Researcher: The target is a DUF4262 domain-containing protein from Pseudokineococcus, possibly just one domain of it: MCELCPIDLSDIVEEHRQEVDADGFSIVHTTGGTSGYPLTYTVGLSRQDGQRDLLVSGAPVALSYLLVDRLARRVLAGEHFDAGDQLDDLGRVLMRFEPVSHPECAVILQAMYAEDGPPLPLLQVVWRDDHGRWPWEELDAGVDLVQT

The starting binder is this nanobody: QVQLQESGGGLVQPGGSLRLSCAASGFTVSFIGEGWFRQAPGKEREFVAASIAGDVITNYADSVKGRFTISTDNAKNTVYLQMNSLNSGDTAVYYCAARVGKRENPDSESAYRYWGQGTQVTVSS

Computed backbone of the complex, before any changes:
Amino acid sequence: MCELCPIDLSDIVEEHRQEVDADGFSIVHTTGGTSGYPLTYTVGLSRQDGQRDLLVSGAPVALSYLLVDRLARRVLAGEHFDAGDQLDDLGRVLMRFEPVSHPECAVILQAMYAEDGPPLPLLQVVWRDDHGRWPWEELDAGVDLVQT
Amino acid sequence: QVQLQESGGGLVQPGGSLRLSCAASGFTVSFIGEGWFRQAPGKEREFVAASIAGDVITNYADSVKGRFTISTDNAKNTVYLQMNSLNSGDTAVYYCAARVGKRENPDSESAYRYWGQGTQVTVSS
């Protein structure tokens, strides 16, 4: 079951490291992680004191990429986001930052920056729909958002 | 290990349309983008189209602009190439490719870490 033998994960980490060095952050996208839902998260924002990298799960990759890219650029421009913060000036919806319950799911982030310590925390970006409902309140979906 | 598998190639008349698919399988490797390249008999492989971050950014070779459309279906982990108004110059083996980082020019083969086996498209005149 060594189906990753031709793939050297250290090279993938190095590509992201080069992007962080050049751009101040990089964006990781994975399919079918521990949740079975796509994960999109930043790496490199945690180099600023007190800032956590950002994560979106359970959304289409295009939306997820645009969201984390815009928010990461606001962080680089001097904004700071913490758990419980809310935003209403992006996408005409209320957004909220929540701690990620299982930060180990962001495996590239942990490989790059956690060293021998505990997993670095992340902030999950969550939003309400046009009816003011959080994603876990969708009546006909029955979707459990994975690991927050 | 990451596997890319093209499908949807075949024989088509000039002016016709064809949709290629590229399904990715394997696990834990993050892709930021996908691309299509093609190689006609006796020619070097050339760039066709690329998509980054689920079609947020797309690029096309001049020879296919307006005729070909790249798109993605995240639920199926699949990228497509819709090819319309085909002509004999489009006859080639089409390869899909996947990339991890976004720094390199999407029309460069060196930007892509993973490659499929290719699927033949033949436009018969």

What is the site like?

Modeller: The target offers a helical stretch carrying D11, I12, E14, E15, H16 and E19, a strand from S26 to T30, and a helical patch with V61, A62 and Y65. Numbering is sequential along each chain, with no antibody scheme. All structures and binding outcomes here are computed, not measured in the lab.

Researcher: What consequence does V56A, in the nanobody's CDR2, have for binding?

Modeller: Predicted binding is essentially unchanged, so we keep the starting design. Neither version settles into a reliable position on the target, so there are no contacts to compare.

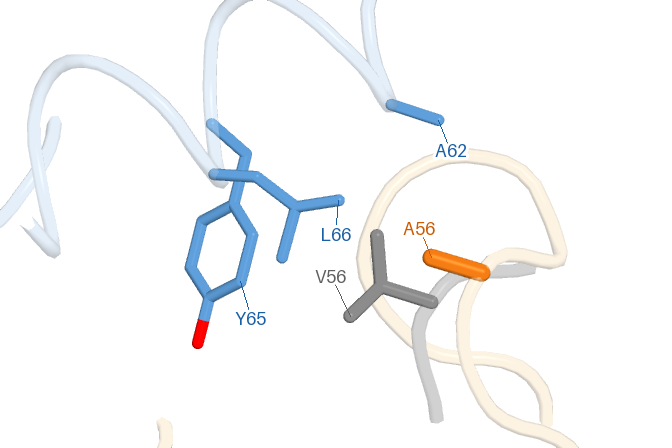
V56A near target A62, Y65 and L66, with the old side chain gray, the new one orange and target residues blue. Each close-up shows one of several predicted models, with close polar atoms joined by dashes; the text goes by what most predictions agree on, which may be fewer bonds.

Researcher: How does G101D, in CDR3, affect affinity?

Modeller: Predicted affinity decreases. The change replaces a flexible glycine with an acid, but the placement remains uncertain and no contact explains the drop.

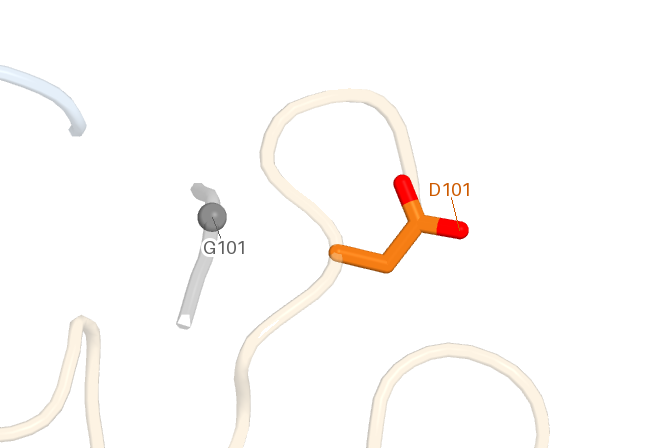
G101D, with the old binder laid onto the new pose and no target residue close enough to draw.

Researcher: What does F31L+R103H+Y114D do to the strength of the complex?

Modeller: It weakens the modelled complex. Aromatic rings disappear from CDR1 and CDR3, and CDR3 becomes more negative. With no dependable pose, none of the three can be singled out.

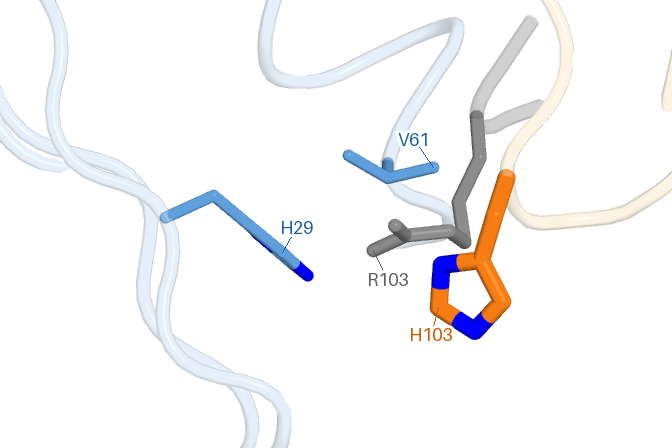
R103H near target H29 and V61, with the old binder laid onto the new pose.

Researcher: Is S30P, in CDR1, good or bad for binding?

Modeller: Bad, the prediction says. Proline restricts the backbone and removes its amide hydrogen, but without a settled placement I can't say whether that is the cause.

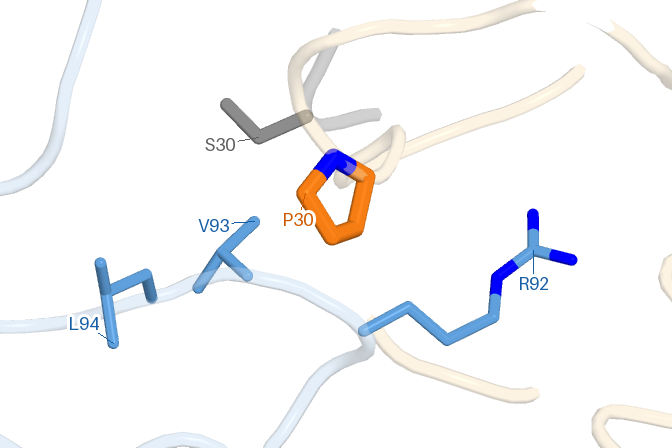
S30P near target R92, V93 and L94, with the old binder laid onto the new pose.

Researcher: Does neighbouring V29A help, hurt or make no difference?

Modeller: It is predicted to hurt. This trims a hydrophobic side chain in CDR1, again with no trustworthy contacts to interpret. The starting design is still the best design so far.

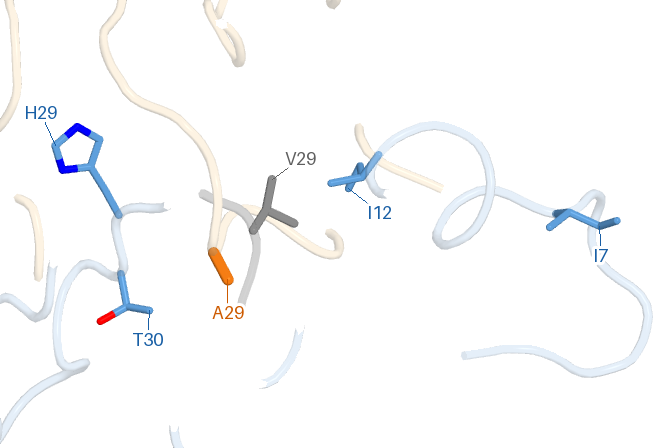
V29A near target I7, I12, H29 and T30.

Researcher: Would A53L+V100T+G101V count as affinity-maturing?

Modeller: Yes, predicted affinity rises greatly, and a well-defined pose appears. In CDR2, L53 lies against target Y65. In CDR3, T100 hydrogen-bonds to target E15 and H16, with its backbone also bonding to E15, while V101 rests on target E15, H16 and E19.

Threonine has roughly valine's shape but adds a hydroxyl, which plausibly suits this polar helix, and the other two changes add packing surface. Their separate contributions are unknown. This mutant becomes the best design so far, and all three changes carry forward.

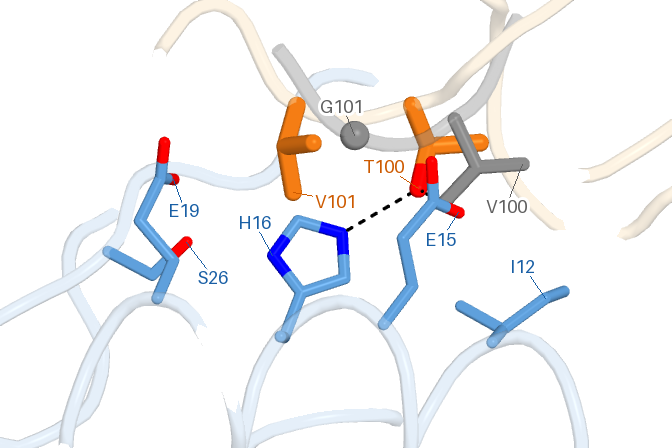
V100T and G101V beside target I12, E15, H16, E19 and S26.

Researcher: What happens to binding with I32S+K102R+Y114G?

Modeller: Predicted binding becomes much weaker, and the defined pose is lost. Beforehand, binder I32 packs against target H29 and Y65, and K102 against Y65. Binder Y114 touches target D11 and E15 and hydrogen-bonds to E15 and the I12 backbone. Serine and glycine probably leave gaps in both regions, though the blame can't be apportioned.

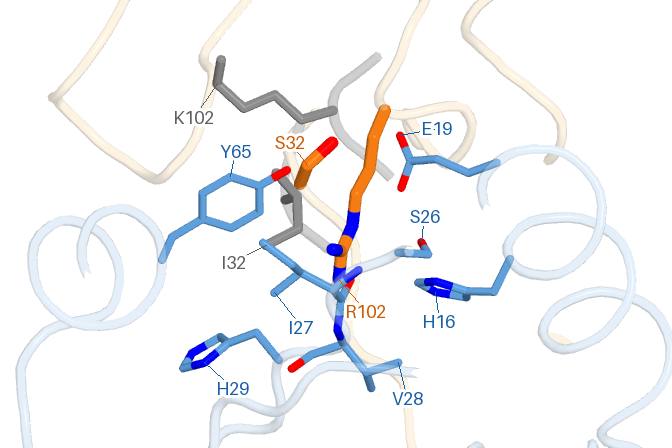
K102R and I32S near target H16, E19, H29 and Y65, with the mutant laid onto the earlier pose.

Researcher: How does K102L by itself affect affinity?

Modeller: Expected affinity decreases. Leucine still meets target Y65, as lysine does, and binder L53 gains contact with target A62. However, binder R113 stops packing against target E14, and Y114 against D11. The loop may sit differently on the acidic helix, so keeping the local contact is not enough.

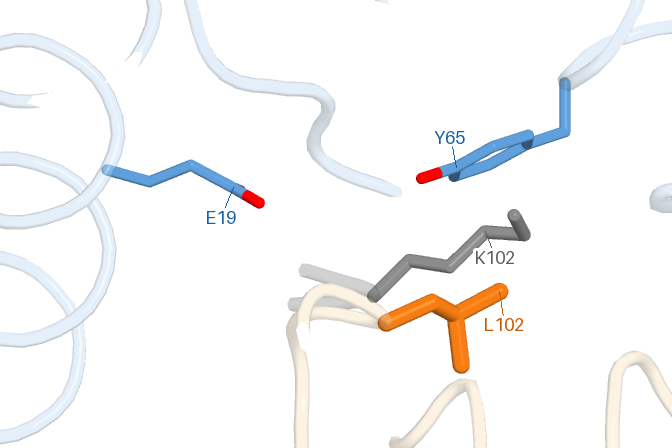
K102L beside target E19 and Y65.

Researcher: What does V56A+R99S+V101S do to the complex?

Modeller: It weakens it greatly in the prediction. Binder A56 only grazes target A62, where valine packs properly, and R113 loses its salt bridge to target D11. Yet S99 gains a hydrogen bond to target E15, and S101 bonds to E15 and E19, though it no longer packs against E19. Binder L53 also reaches target V61, and the T100 backbone bonds to H16. The extra hydrogen bonds may not repay the lost packing and charge pairing.

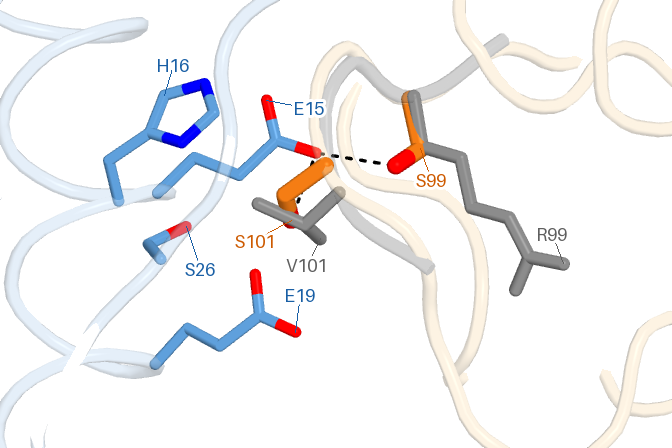
V101S and R99S with target E15, H16, E19 and S26.

Researcher: Good or bad for binding: V56A+T100I+R113A?

Modeller: Very bad, by prediction, with no reliable pose left. Isoleucine lacks the hydroxyl that binder T100 offers target E15 and H16. Alanine cannot replace R113's salt bridge to target D11 or its packing along E14 and E15. The V56 side chain against target A62 shrinks too. Any of these losses could contribute.

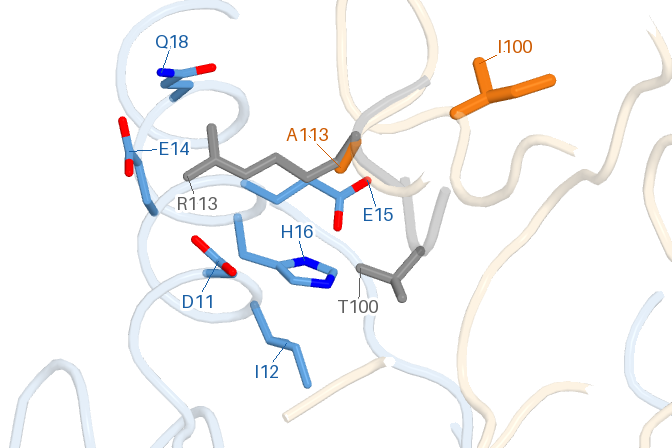
T100I and R113A near target D11, E14, E15 and H16, with the mutant laid onto the earlier pose.

Researcher: How would you rate T28I+D55G+K102P?

Modeller: It hurts modelled binding badly. Binder I28 keeps threonine's contact with target I7 and its backbone bond to T30, and adds L9 and V107. Binder position 55 has no consistent target contact either way. P102 still touches target Y65, and binder R103 gains a salt bridge to E19.

But binder R113 loses its salt bridge to target D11 and its packing on E14, while Y114 loses D11. The same packing disappears with K102L, which suggests that replacing this lysine unsettles CDR3, though the other changes may matter too.

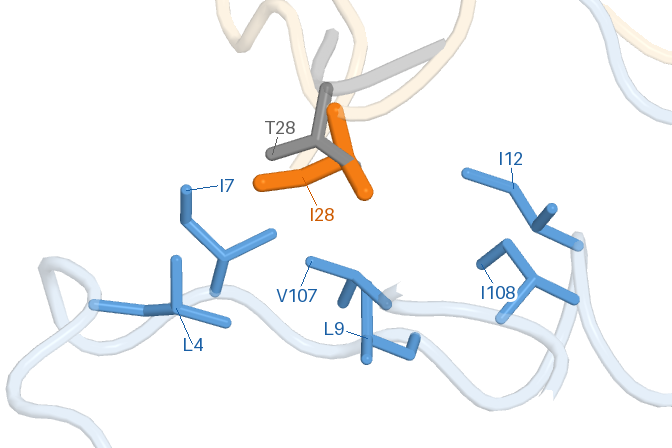
T28I among target I7, L9, I12 and V107.

Researcher: Would S30Y+I32L+R99Y mature affinity?

Modeller: No, predicted affinity erodes sharply, and the placement becomes uncertain. Beforehand, binder S30 fits against target H29 and T30 and hydrogen-bonds to the backbones of H29 and T31. Binder I32 packs against target H29 and Y65, while R99 just brushes E15. The bulky tyrosines might crowd the interface, but this mutant isolates nothing.

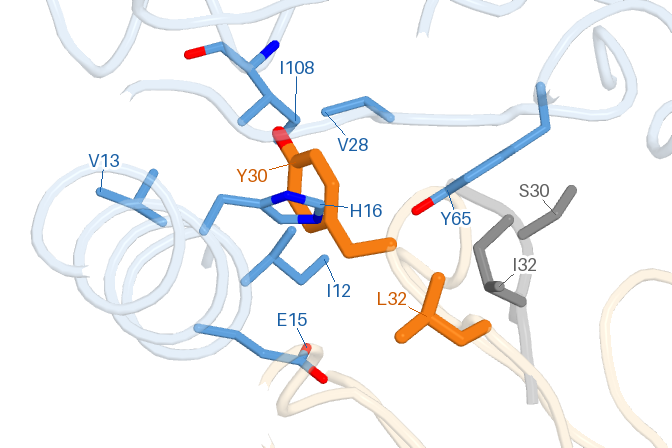
S30Y and I32L near target I12, H16, V28 and Y65, with the mutant laid onto the earlier pose.

Researcher: What consequence does R99S have on its own?

Modeller: Predicted binding becomes stronger. Where arginine hardly reaches target E15, serine hydrogen-bonds to it, so a short donor seems to fit better than a long, charged one. CDR1 contacts shift as well: binder F27 gains target I7, L9 and I12, while binder T28 loses its backbone bond to T30 and V29 loses I12.

R99S carries forward into the best design so far. The earlier loss with V56A+R99S+V101S therefore probably comes from one or both of its companions.

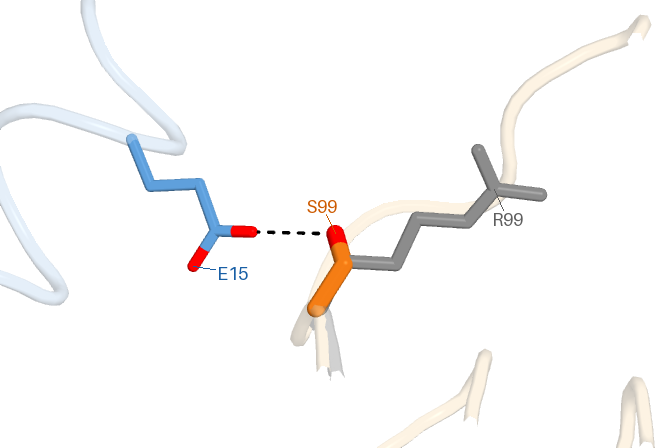
R99S beside target E15.

Researcher: And the effect of I32L on affinity?

Modeller: Computed affinity increases, so this change joins the best design so far. Leucine packs against the same target residues, H29 and Y65, and binder S30 gains a hydrogen bond to the target H29 backbone. Leucine's different branching may let CDR1 sit better against the strand. That shifts suspicion in S30Y+I32L+R99Y towards the tyrosines, although the background differs.

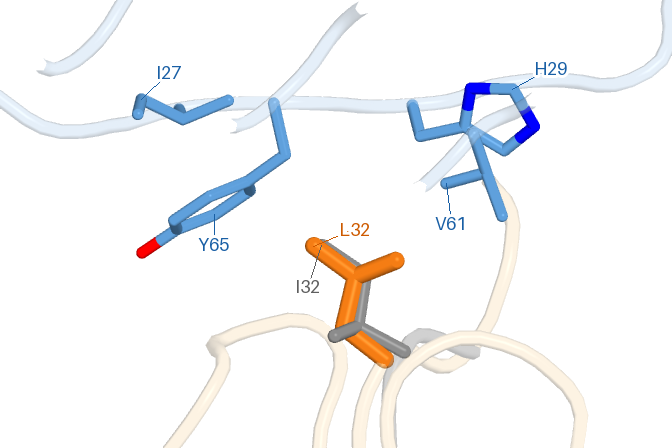
I32L among target I27, H29, V61 and Y65.

Researcher: What does F27I+V29S+S30H do to the strength of the complex?

Modeller: The modelled complex is far weaker. Binder F27 packs against target I7 and L9, whereas isoleucine meets I12 instead. Binder V29 rests on target V28 and I108, whereas serine only skims I12, H29 and T30. Binder H30 keeps the backbone pairing with target H29 and adds packing on T30 and T31, but loses serine's side-chain bond. Binder R103 gains a salt bridge to target E15. Lost hydrophobic packing is a plausible cause, though the changes aren't separated.

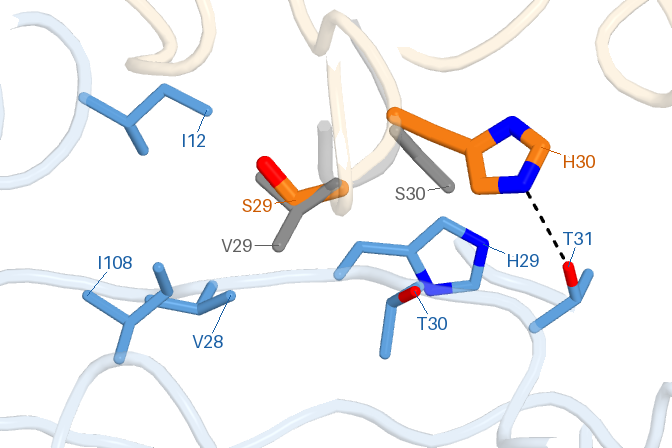
S30H and V29S near target I12, V28, H29, T30, T31 and I108.

Researcher: Which design is best overall?

Modeller: The one carrying I32L+A53L+R99S+V100T+G101V, which has a confidently modelled interface and far better predicted binding than the start: QVQLQESGGGLVQPGGSLRLSCAASGFTVSFLGEGWFRQAPGKEREFVAASILGDVITNYADSVKGRFTISTDNAKNTVYLQMNSLNSGDTAVYYCAASTVKRENPDSESAYRYWGQGTQVTVSS

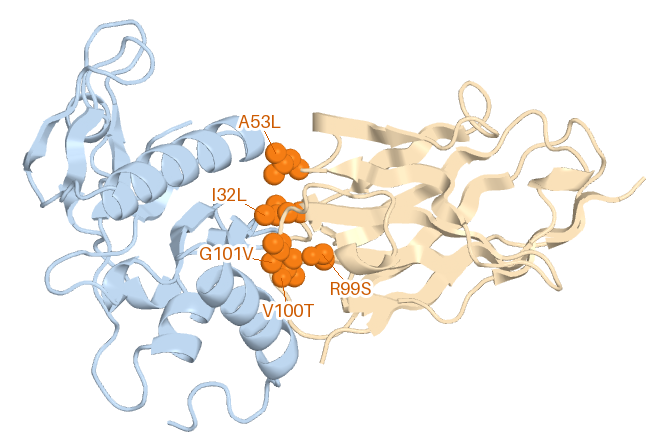
The whole final complex, with the target pale blue, the binder pale orange and side chains that differ from the start as orange spheres.

Researcher: So what does this target want from a binder?

Modeller: At the target's acidic helix, the predictions favor short hydrogen-bonding side chains, binder S99 and T100, with V101 packing alongside. Binder R103 and R113 supply positive charges for target E19 and D11, and Y114 adds both a ring and hydrogen bonds.

Elsewhere they favor hydrophobic packing: binder L32, L53 and the lysine chain of K102 around target Y65, V56 on A62, F27 on I7 and L9, and V29 on V28 and I108. A small serine at binder position 30 bonds to the target's strand.

They argue against swapping K102 for leucine and, less certainly because the changes come in groups, against bulk at binder positions 30 and 99, serine at 29, 32 or 101, and stripping the polar groups from T100, R113 or Y114. A new contact is no assurance of better predicted binding when established ones are lost.